# Mutating a nanobody against a Desulfurobacterium GIY-YIG protein

The target was a GIY-YIG domain-containing protein from Desulfurobacterium, possibly just one domain of it. The nanobody's site lay along its C-terminal strand and nearby loops, a surface mixing aromatic rings, prolines and acidic side chains.

Target sequence: MNFPESKGTYILVFSLQKRKLIHTRNKSFMLSEGIYSYVGSAFGAGGLKSRLNRHLKKRKKKHWHLDYVSTFRSFKPLVVYCFPEERIECYIADKFEKVFESVPDFGCSDCSCKSHLFLVNSVSEVDKIISNLPFFSFNLGG

Starting nanobody: QVQLQESGGGLVQAGGSLRLSCAASGSDISTGTAGWYRQAPGKQREFVAISRNGATNYAGSVKGRFTISRDNAKNTVYLQMNSLEPEDTAVYYCNVQLNFIQYWGQGTQVTVSA

Predicted complex (target, then binder):
Amino acid sequence: MNFPESKGTYILVFSLQKRKLIHTRNKSFMLSEGIYSYVGSAFGAGGLKSRLNRHLKKRKKKHWHLDYVSTFRSFKPLVVYCFPEERIECYIADKFEKVFESVPDFGCSDCSCKSHLFLVNSVSEVDKIISNLPFFSFNLGG
Amino acid sequence: QVQLQESGGGLVQAGGSLRLSCAASGSDISTGTAGWYRQAPGKQREFVAISRNGATNYAGSVKGRFTISRDNAKNTVYLQMNSLEPEDTAVYYCNVQLNFIQYWGQGTQVTVSA
């Protein structure tokens, strides 16, 4: 996928078509089926393009919490939002926390947010919450 | 469907200014995301500016010197470039995303001499 090569913040919206129990090295998560929004950042070497293309791979060594989810066959990516050269992952996560049910402690070990993974009602609800921000969007399916 | 044509590039001395234009035809782009990217010889294309729904952001290297704007009546996106430096020398590309489809112009050369 031809995501921006720049650094920045992203939102990955996906469906999980079956309930899954996730065992990472340190934590367990129970994910019901539904539509989820994951908020992340890519300020490392590969930027948004490298990070997002990695999240779309089914076969990979598991490093991020999301890797334990994105490798399931029932994981179906829907939309990506990209915010070039913006560090707003916690700003977005705080907005989502007010509206959506969150998966506590998911993807936020290096910040003060309660979670970076949210159970959402639809892609359109995510779009509405971020509508005043400058972003590119990418349809992945669905 | 959407065709983008950049203009306004050229040769300018360091400290000078240029205004780039990106005229769109085929569809109204007022509801889309507009951006400017640049590519210097031997380098990867890099982000310069983004505009969507009245919100803007810029690459750190151009913040405070460059301004993206739109004239929806003319279906046109602009990049005002002030205080130009030799490191700003590149081909500048307009980009518009409308309904998840990205459109690109052919680019316009900006050359900043010392």

All structures and binding effects here were computed, not measured. Residues are numbered sequentially along each chain, with no antibody scheme applied.

## Round 1: I50K/R52N

I50K/R52N changed two CDR2 residues. Ile50 had rested against target Pro84, Pro134, Phe135 and Phe136, while Arg52 lay over Pro134 and Phe135 and hydrogen-bonded to the target's Ser131 backbone.

The pair left the nanobody a far weaker predicted binder and was dropped. No reliable binding mode emerged, but burying a lysine against nonpolar rings was plausibly costly.

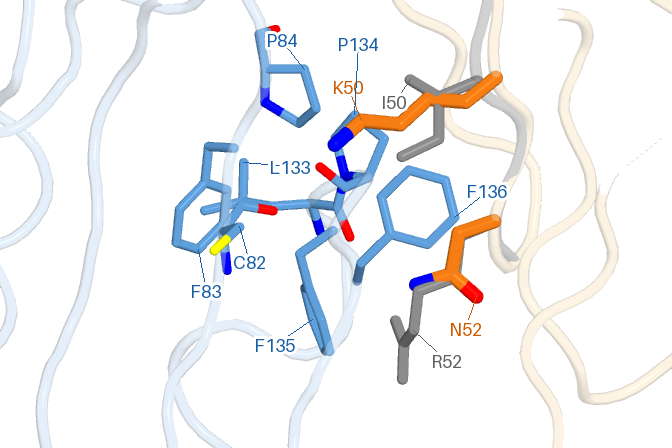
I50K/R52N laid onto the earlier pose near target Pro84, Pro134, Phe135 and Phe136, with old side chains gray, new ones orange and target residues blue. Dashes in these pictures mark polar contacts in a single prediction; some don't hold up in repeat predictions, and the text doesn't count them.

## Round 2: N53L/Q97S

N53L/Q97S replaced two hydrogen-bonding partners of the target backbone: CDR2 Asn53 at Ser131, and CDR3 Gln97 at Ser137. Gln97 also touched target Phe136.

The computed verdict was detrimental, so the starting design stayed. Leu53 made no lasting contact and Ser97 reached only Phe136. Losing both bonds probably outweighed a new one from binder Arg52 to the target's Leu133 backbone.

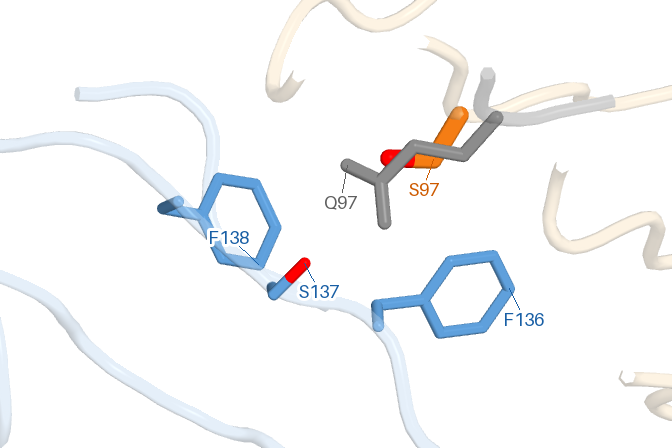
Q97S beside target Phe136, Ser137 and Phe138.

## Round 3: A59V/F100R

Before A59V/F100R, CDR2 Ala59 only grazed target Glu85, and CDR3 Phe100 lay along target Ser137, Phe138 and Asn139.

As a result of these mutations, predicted affinity increased, giving a new running best. Val59 met Glu85 more fully. Arg100 touched target Val79 and Asn139, hydrogen-bonded to Tyr81 and Ser137, and formed a salt bridge with Asp127. Its long, charged side chain seemed to exploit polar partners that phenylalanine could not, though Val59 may have shared the credit.

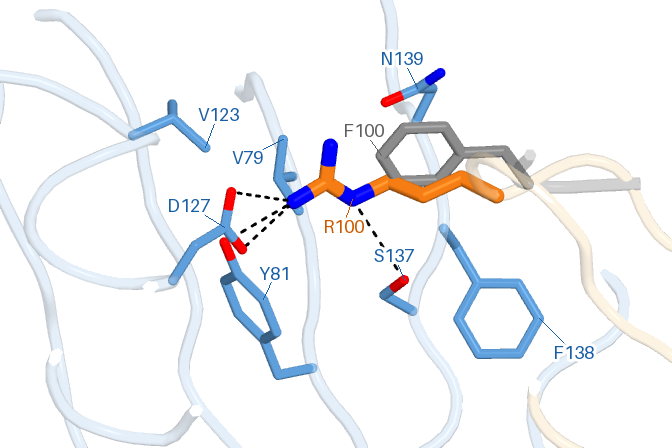
F100R among target Val79, Tyr81, Asp127 and Ser137.

## Round 4: N95G/N99R

N95G/N99R altered CDR3, where Asn95 was just brushing target Phe136 and Asn99 had no persistent partner.

Relative to the running best, the pair made a better predicted binder and was carried forward. Neither new residue engaged the target steadily. In the framework, Gln44 gained contact with target Glu5, while Phe47 lost contact with target Ser6. These contacts did not explain the gain.

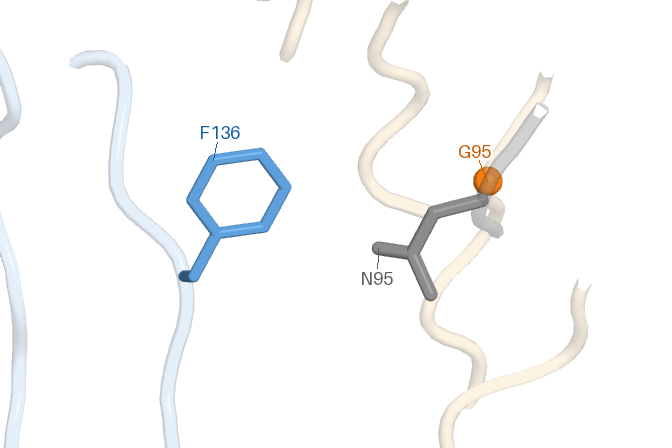
N95G near target Phe136.

## Round 5: V59A/R100F

V59A/R100F restored two starting residues, replacing the valine against target Glu85 and the arginine bonded to target Tyr81, Ser137 and Asp127.

For this variant, modelled affinity fell, and the running best stood. Ala59 scarcely reached Glu85, and Phe100 lay along the strand without the hydrogen bonds or salt bridge, consistent with those interactions having mattered.

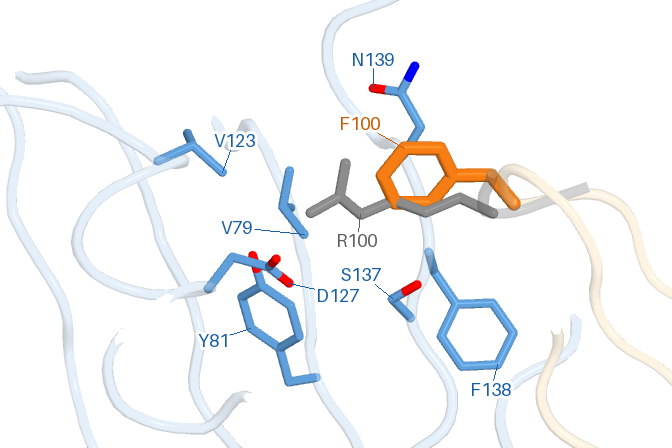
R100F among target Tyr81, Asp127, Ser137 and Phe138.

## Round 6: T33S/I50S/R52K

T33S/I50S/R52K changed CDR1 Thr33, which bonded to the target's Phe135 backbone and touched Phe136. It also replaced Ile50, against target Pro134 through Phe136, and Arg52, bonded to the Ser131 and Leu133 backbone.

With these mutations, the nanobody was predicted to grip far worse, and they were discarded. It could not be placed with confidence. Serine probably covered the rings poorly, and lysine keeps arginine's charge without its broad hydrogen-bonding head.

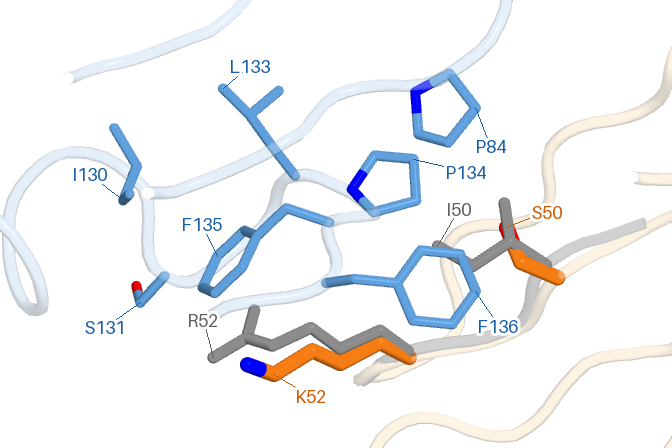
I50S and R52K laid onto the earlier pose near target Ser131, Leu133, Pro134 and Phe136.

## Round 7: G95N/I101V/Q102L

G95N/I101V/Q102L changed three CDR3 residues, none then in steady contact with the target.

The trio left the nanobody a stronger predicted binder and became the running best. Leu102 and the restored Asn95 both met target Phe136, while Val101 remained unengaged. Framework Arg45 formed a salt bridge with target Glu5 as binder Gln44 let go of it. Leucine against an aromatic ring was a plausible source of the gain, but no mutation was tested alone.

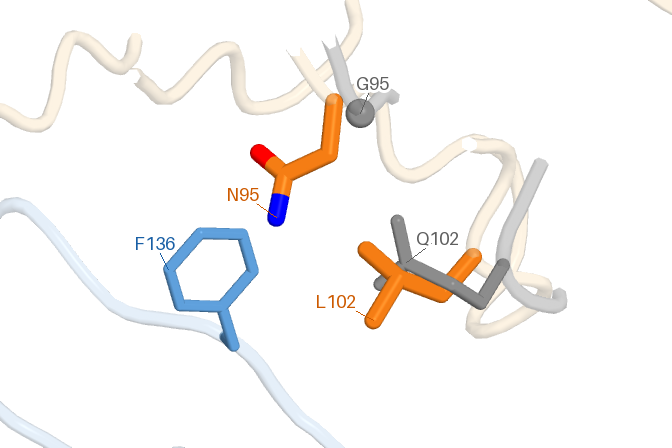
Q102L and G95N around target Phe136.

## Round 8: N57R/R100Y

N57R/R100Y replaced CDR2 Asn57, which bonded to the target backbone at Pro84 and Glu85 and touched Glu86, along with Arg100, the partner of target Asp127.

The prediction came out unfavorable, and neither mutation was kept. Arg57 gained a salt bridge to Glu86 but lost the Pro84 bond. Tyr100 lay along the strand without arginine's polar interactions, so the new bridge apparently could not repay the losses.

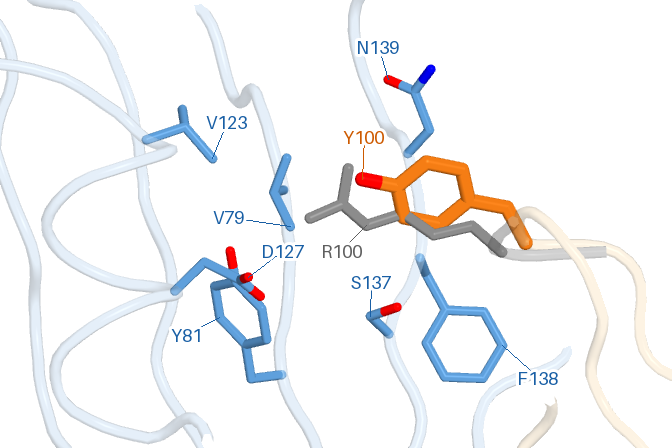
R100Y among target Tyr81, Asp127, Ser137 and Asn139.

## Round 9: T56N/V59F/R100G

Before T56N/V59F/R100G, CDR2 Thr56 skimmed target Pro134, Val59 leaned on target Glu85, and Arg100 linked the target's strand to its helical Asp127.

Predicted affinity decreased sharply as a result, and the variant was set aside. Asn56 and Phe59 kept similar contacts, but Gly100 only brushed target Ser137. Binder Tyr37 and Arg45 also lost their partners. Removing the whole side chain at position 100 seemed the likeliest cause.

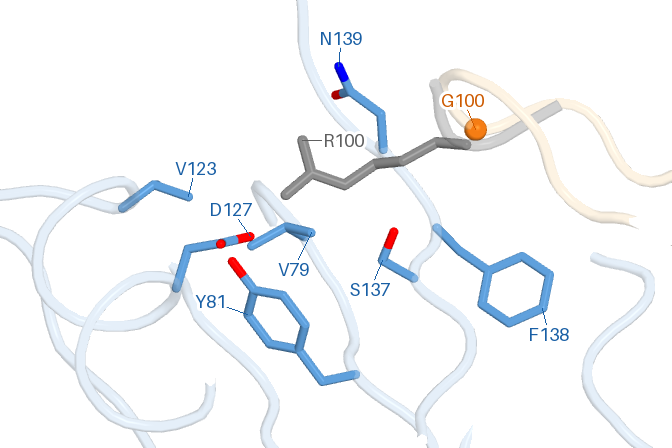
R100G near target Val79, Tyr81, Asp127 and Ser137.

## Round 10: V59A/R100F

V59A/R100F came up again in the newer background, where Val59 still touched target Glu85 and Arg100 bonded to target Tyr81, Asp127, Ser137 and Asn139.

Relative to the running best, it made a poorer predicted binder and was dropped. Ala59 hardly met Glu85 and Phe100 offered only packing, suggesting that the same preferences had survived the other CDR3 changes.

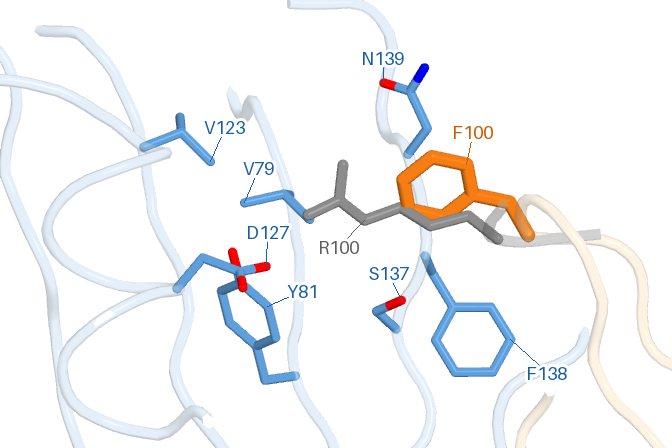
R100F beside target Tyr81, Asp127, Phe138 and Asn139.

## Round 11: T56I/N57T

T56I/N57T changed neighbors in CDR2: Thr56, at the fringe of target Pro134, and Asn57, bonded to the target's Pro84 and Glu85 backbone.

Computed affinity stayed about level, and the running best was retained. Ile56 remained peripheral, while Thr57 traded the backbone bonds for a hydrogen bond to target Glu86, and binder Ala55 reached target Leu133. The exchanges may have roughly cancelled.

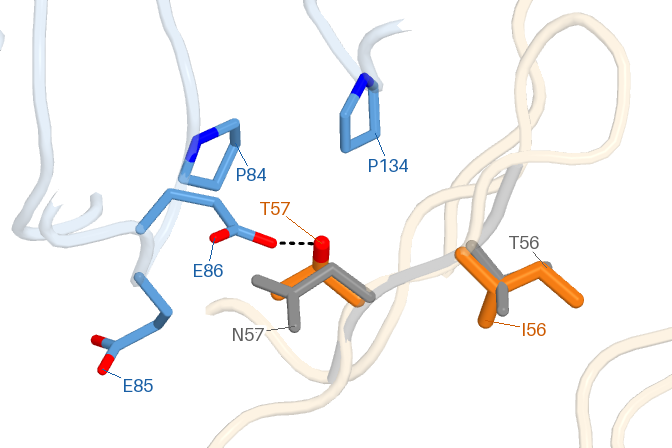
T56I/N57T beside target Pro84, Glu85, Glu86 and Pro134.

## Round 12: N95W/R100E

N95W/R100E replaced Asn95, next to target Phe136, and Arg100, paired with target Asp127.

The nanobody was expected to grip much worse with this pair, which was rejected. Its position on the target became uncertain. Glutamate may have been repelled by Asp127, and tryptophan may have crowded Phe136.

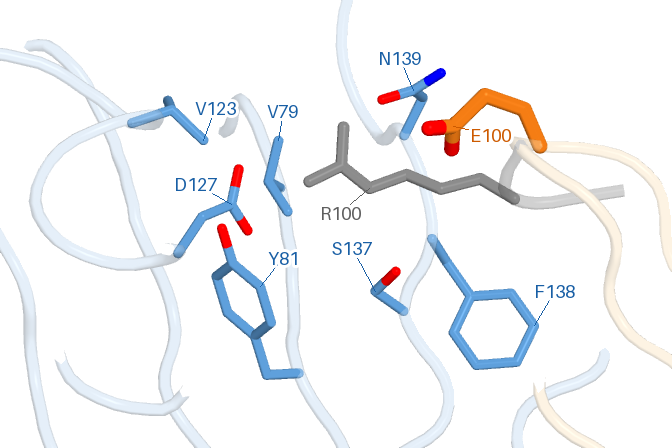
R100E laid onto the earlier pose near target Tyr81, Asp127 and Ser137.

## Round 13: R52Y/Q97K

R52Y/Q97K changed two residues bonded to the target backbone, Arg52 at Ser131 and Leu133 and Gln97 at Ser137.

It left a much weaker predicted binder and went no further. With no trustworthy complex to inspect, I could only suspect that neither replacement reproduced those bonds.

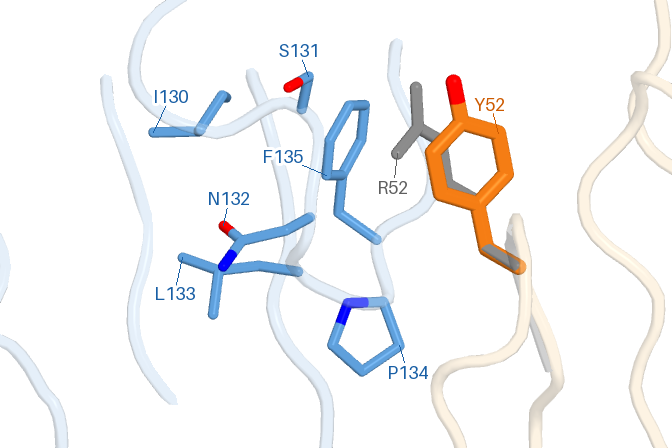
R52Y laid onto the earlier pose near target Ser131, Leu133 and Pro134.

## Round 14: R52G/R100K/L102K

R52G/R100K/L102K replaced the arginines holding the target's Ser131 loop and Asp127, plus the leucine against target Phe136.

The modelled verdict was strongly detrimental, leaving the running best unchanged. The nanobody sat differently, with Gly52 grazing target Phe136, Lys100 lacking a steady partner and Lys102 forming a salt bridge with target Glu86. Given that shift, the round said little about lysine alone at position 100.

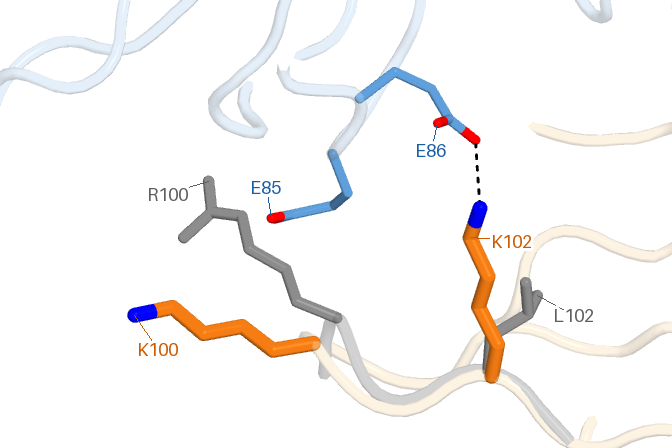
R100K and L102K, with the old binder laid onto the new pose and target Glu85 and Glu86 drawn.

## Round 15: I50Q/R52L

I50Q/R52L revisited Ile50, seated among the target's prolines and phenylalanines, and Arg52, bonded to its Ser131 and Leu133 backbone.

Predicted affinity dropped steeply as a result, and the pair was discarded. No dependable arrangement was found. Glutamine presumably suited the nonpolar patch poorly, and leucine's side chain cannot donate hydrogen bonds.

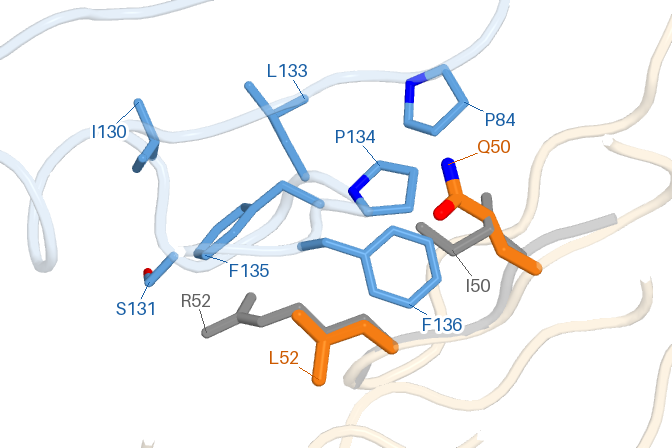
I50Q/R52L laid onto the earlier pose near target Pro84, Ser131, Pro134 and Phe136.

## What this target wants from a binder

The best design came from round 7. It carried A59V/N99R/F100R/I101V/Q102L and was predicted to bind far better than the start, with a confidently modelled interface.

Final nanobody: QVQLQESGGGLVQAGGSLRLSCAASGSDISTGTAGWYRQAPGKQREFVAISRNGATNYVGSVKGRFTISRDNAKNTVYLQMNSLEPEDTAVYYCNVQLRRVLYWGQGTQVTVSA

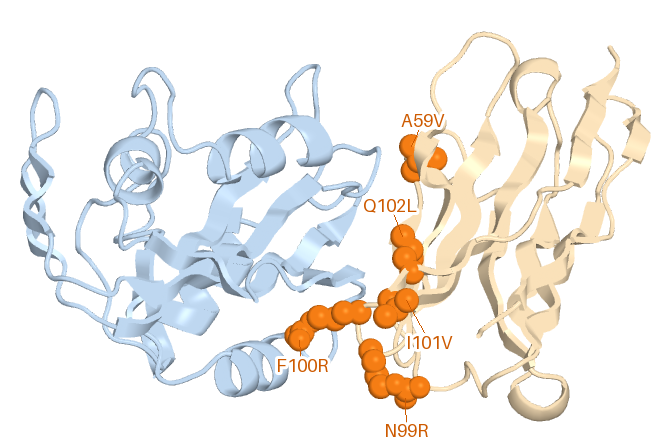
The final complex, with the target pale blue, the binder pale orange and side chains that differ from the start as orange spheres.

The predictions favored close cover of target Phe136 and its neighboring rings, supplied by hydrophobic Ile50 and Leu102 together with Thr33, Tyr37 and Asn95. Around that patch, they favored side chains that hydrogen-bond to the target backbone, notably Arg52, Asn53 and Gln97. At the edges, they preferred Arg100, reaching target Asp127 and Tyr81, in combination with Val59 against target Glu85. Framework Arg45 added a salt bridge to target Glu5, and binder positions 56 and 57 tolerated isoleucine and threonine together.

The predictions disfavored variants with polar residues at binder position 50, any tested replacement of Arg52, or aromatic, acidic or absent side chains at position 100. Because mutations always came in groups, each of these single-position preferences remains an inference.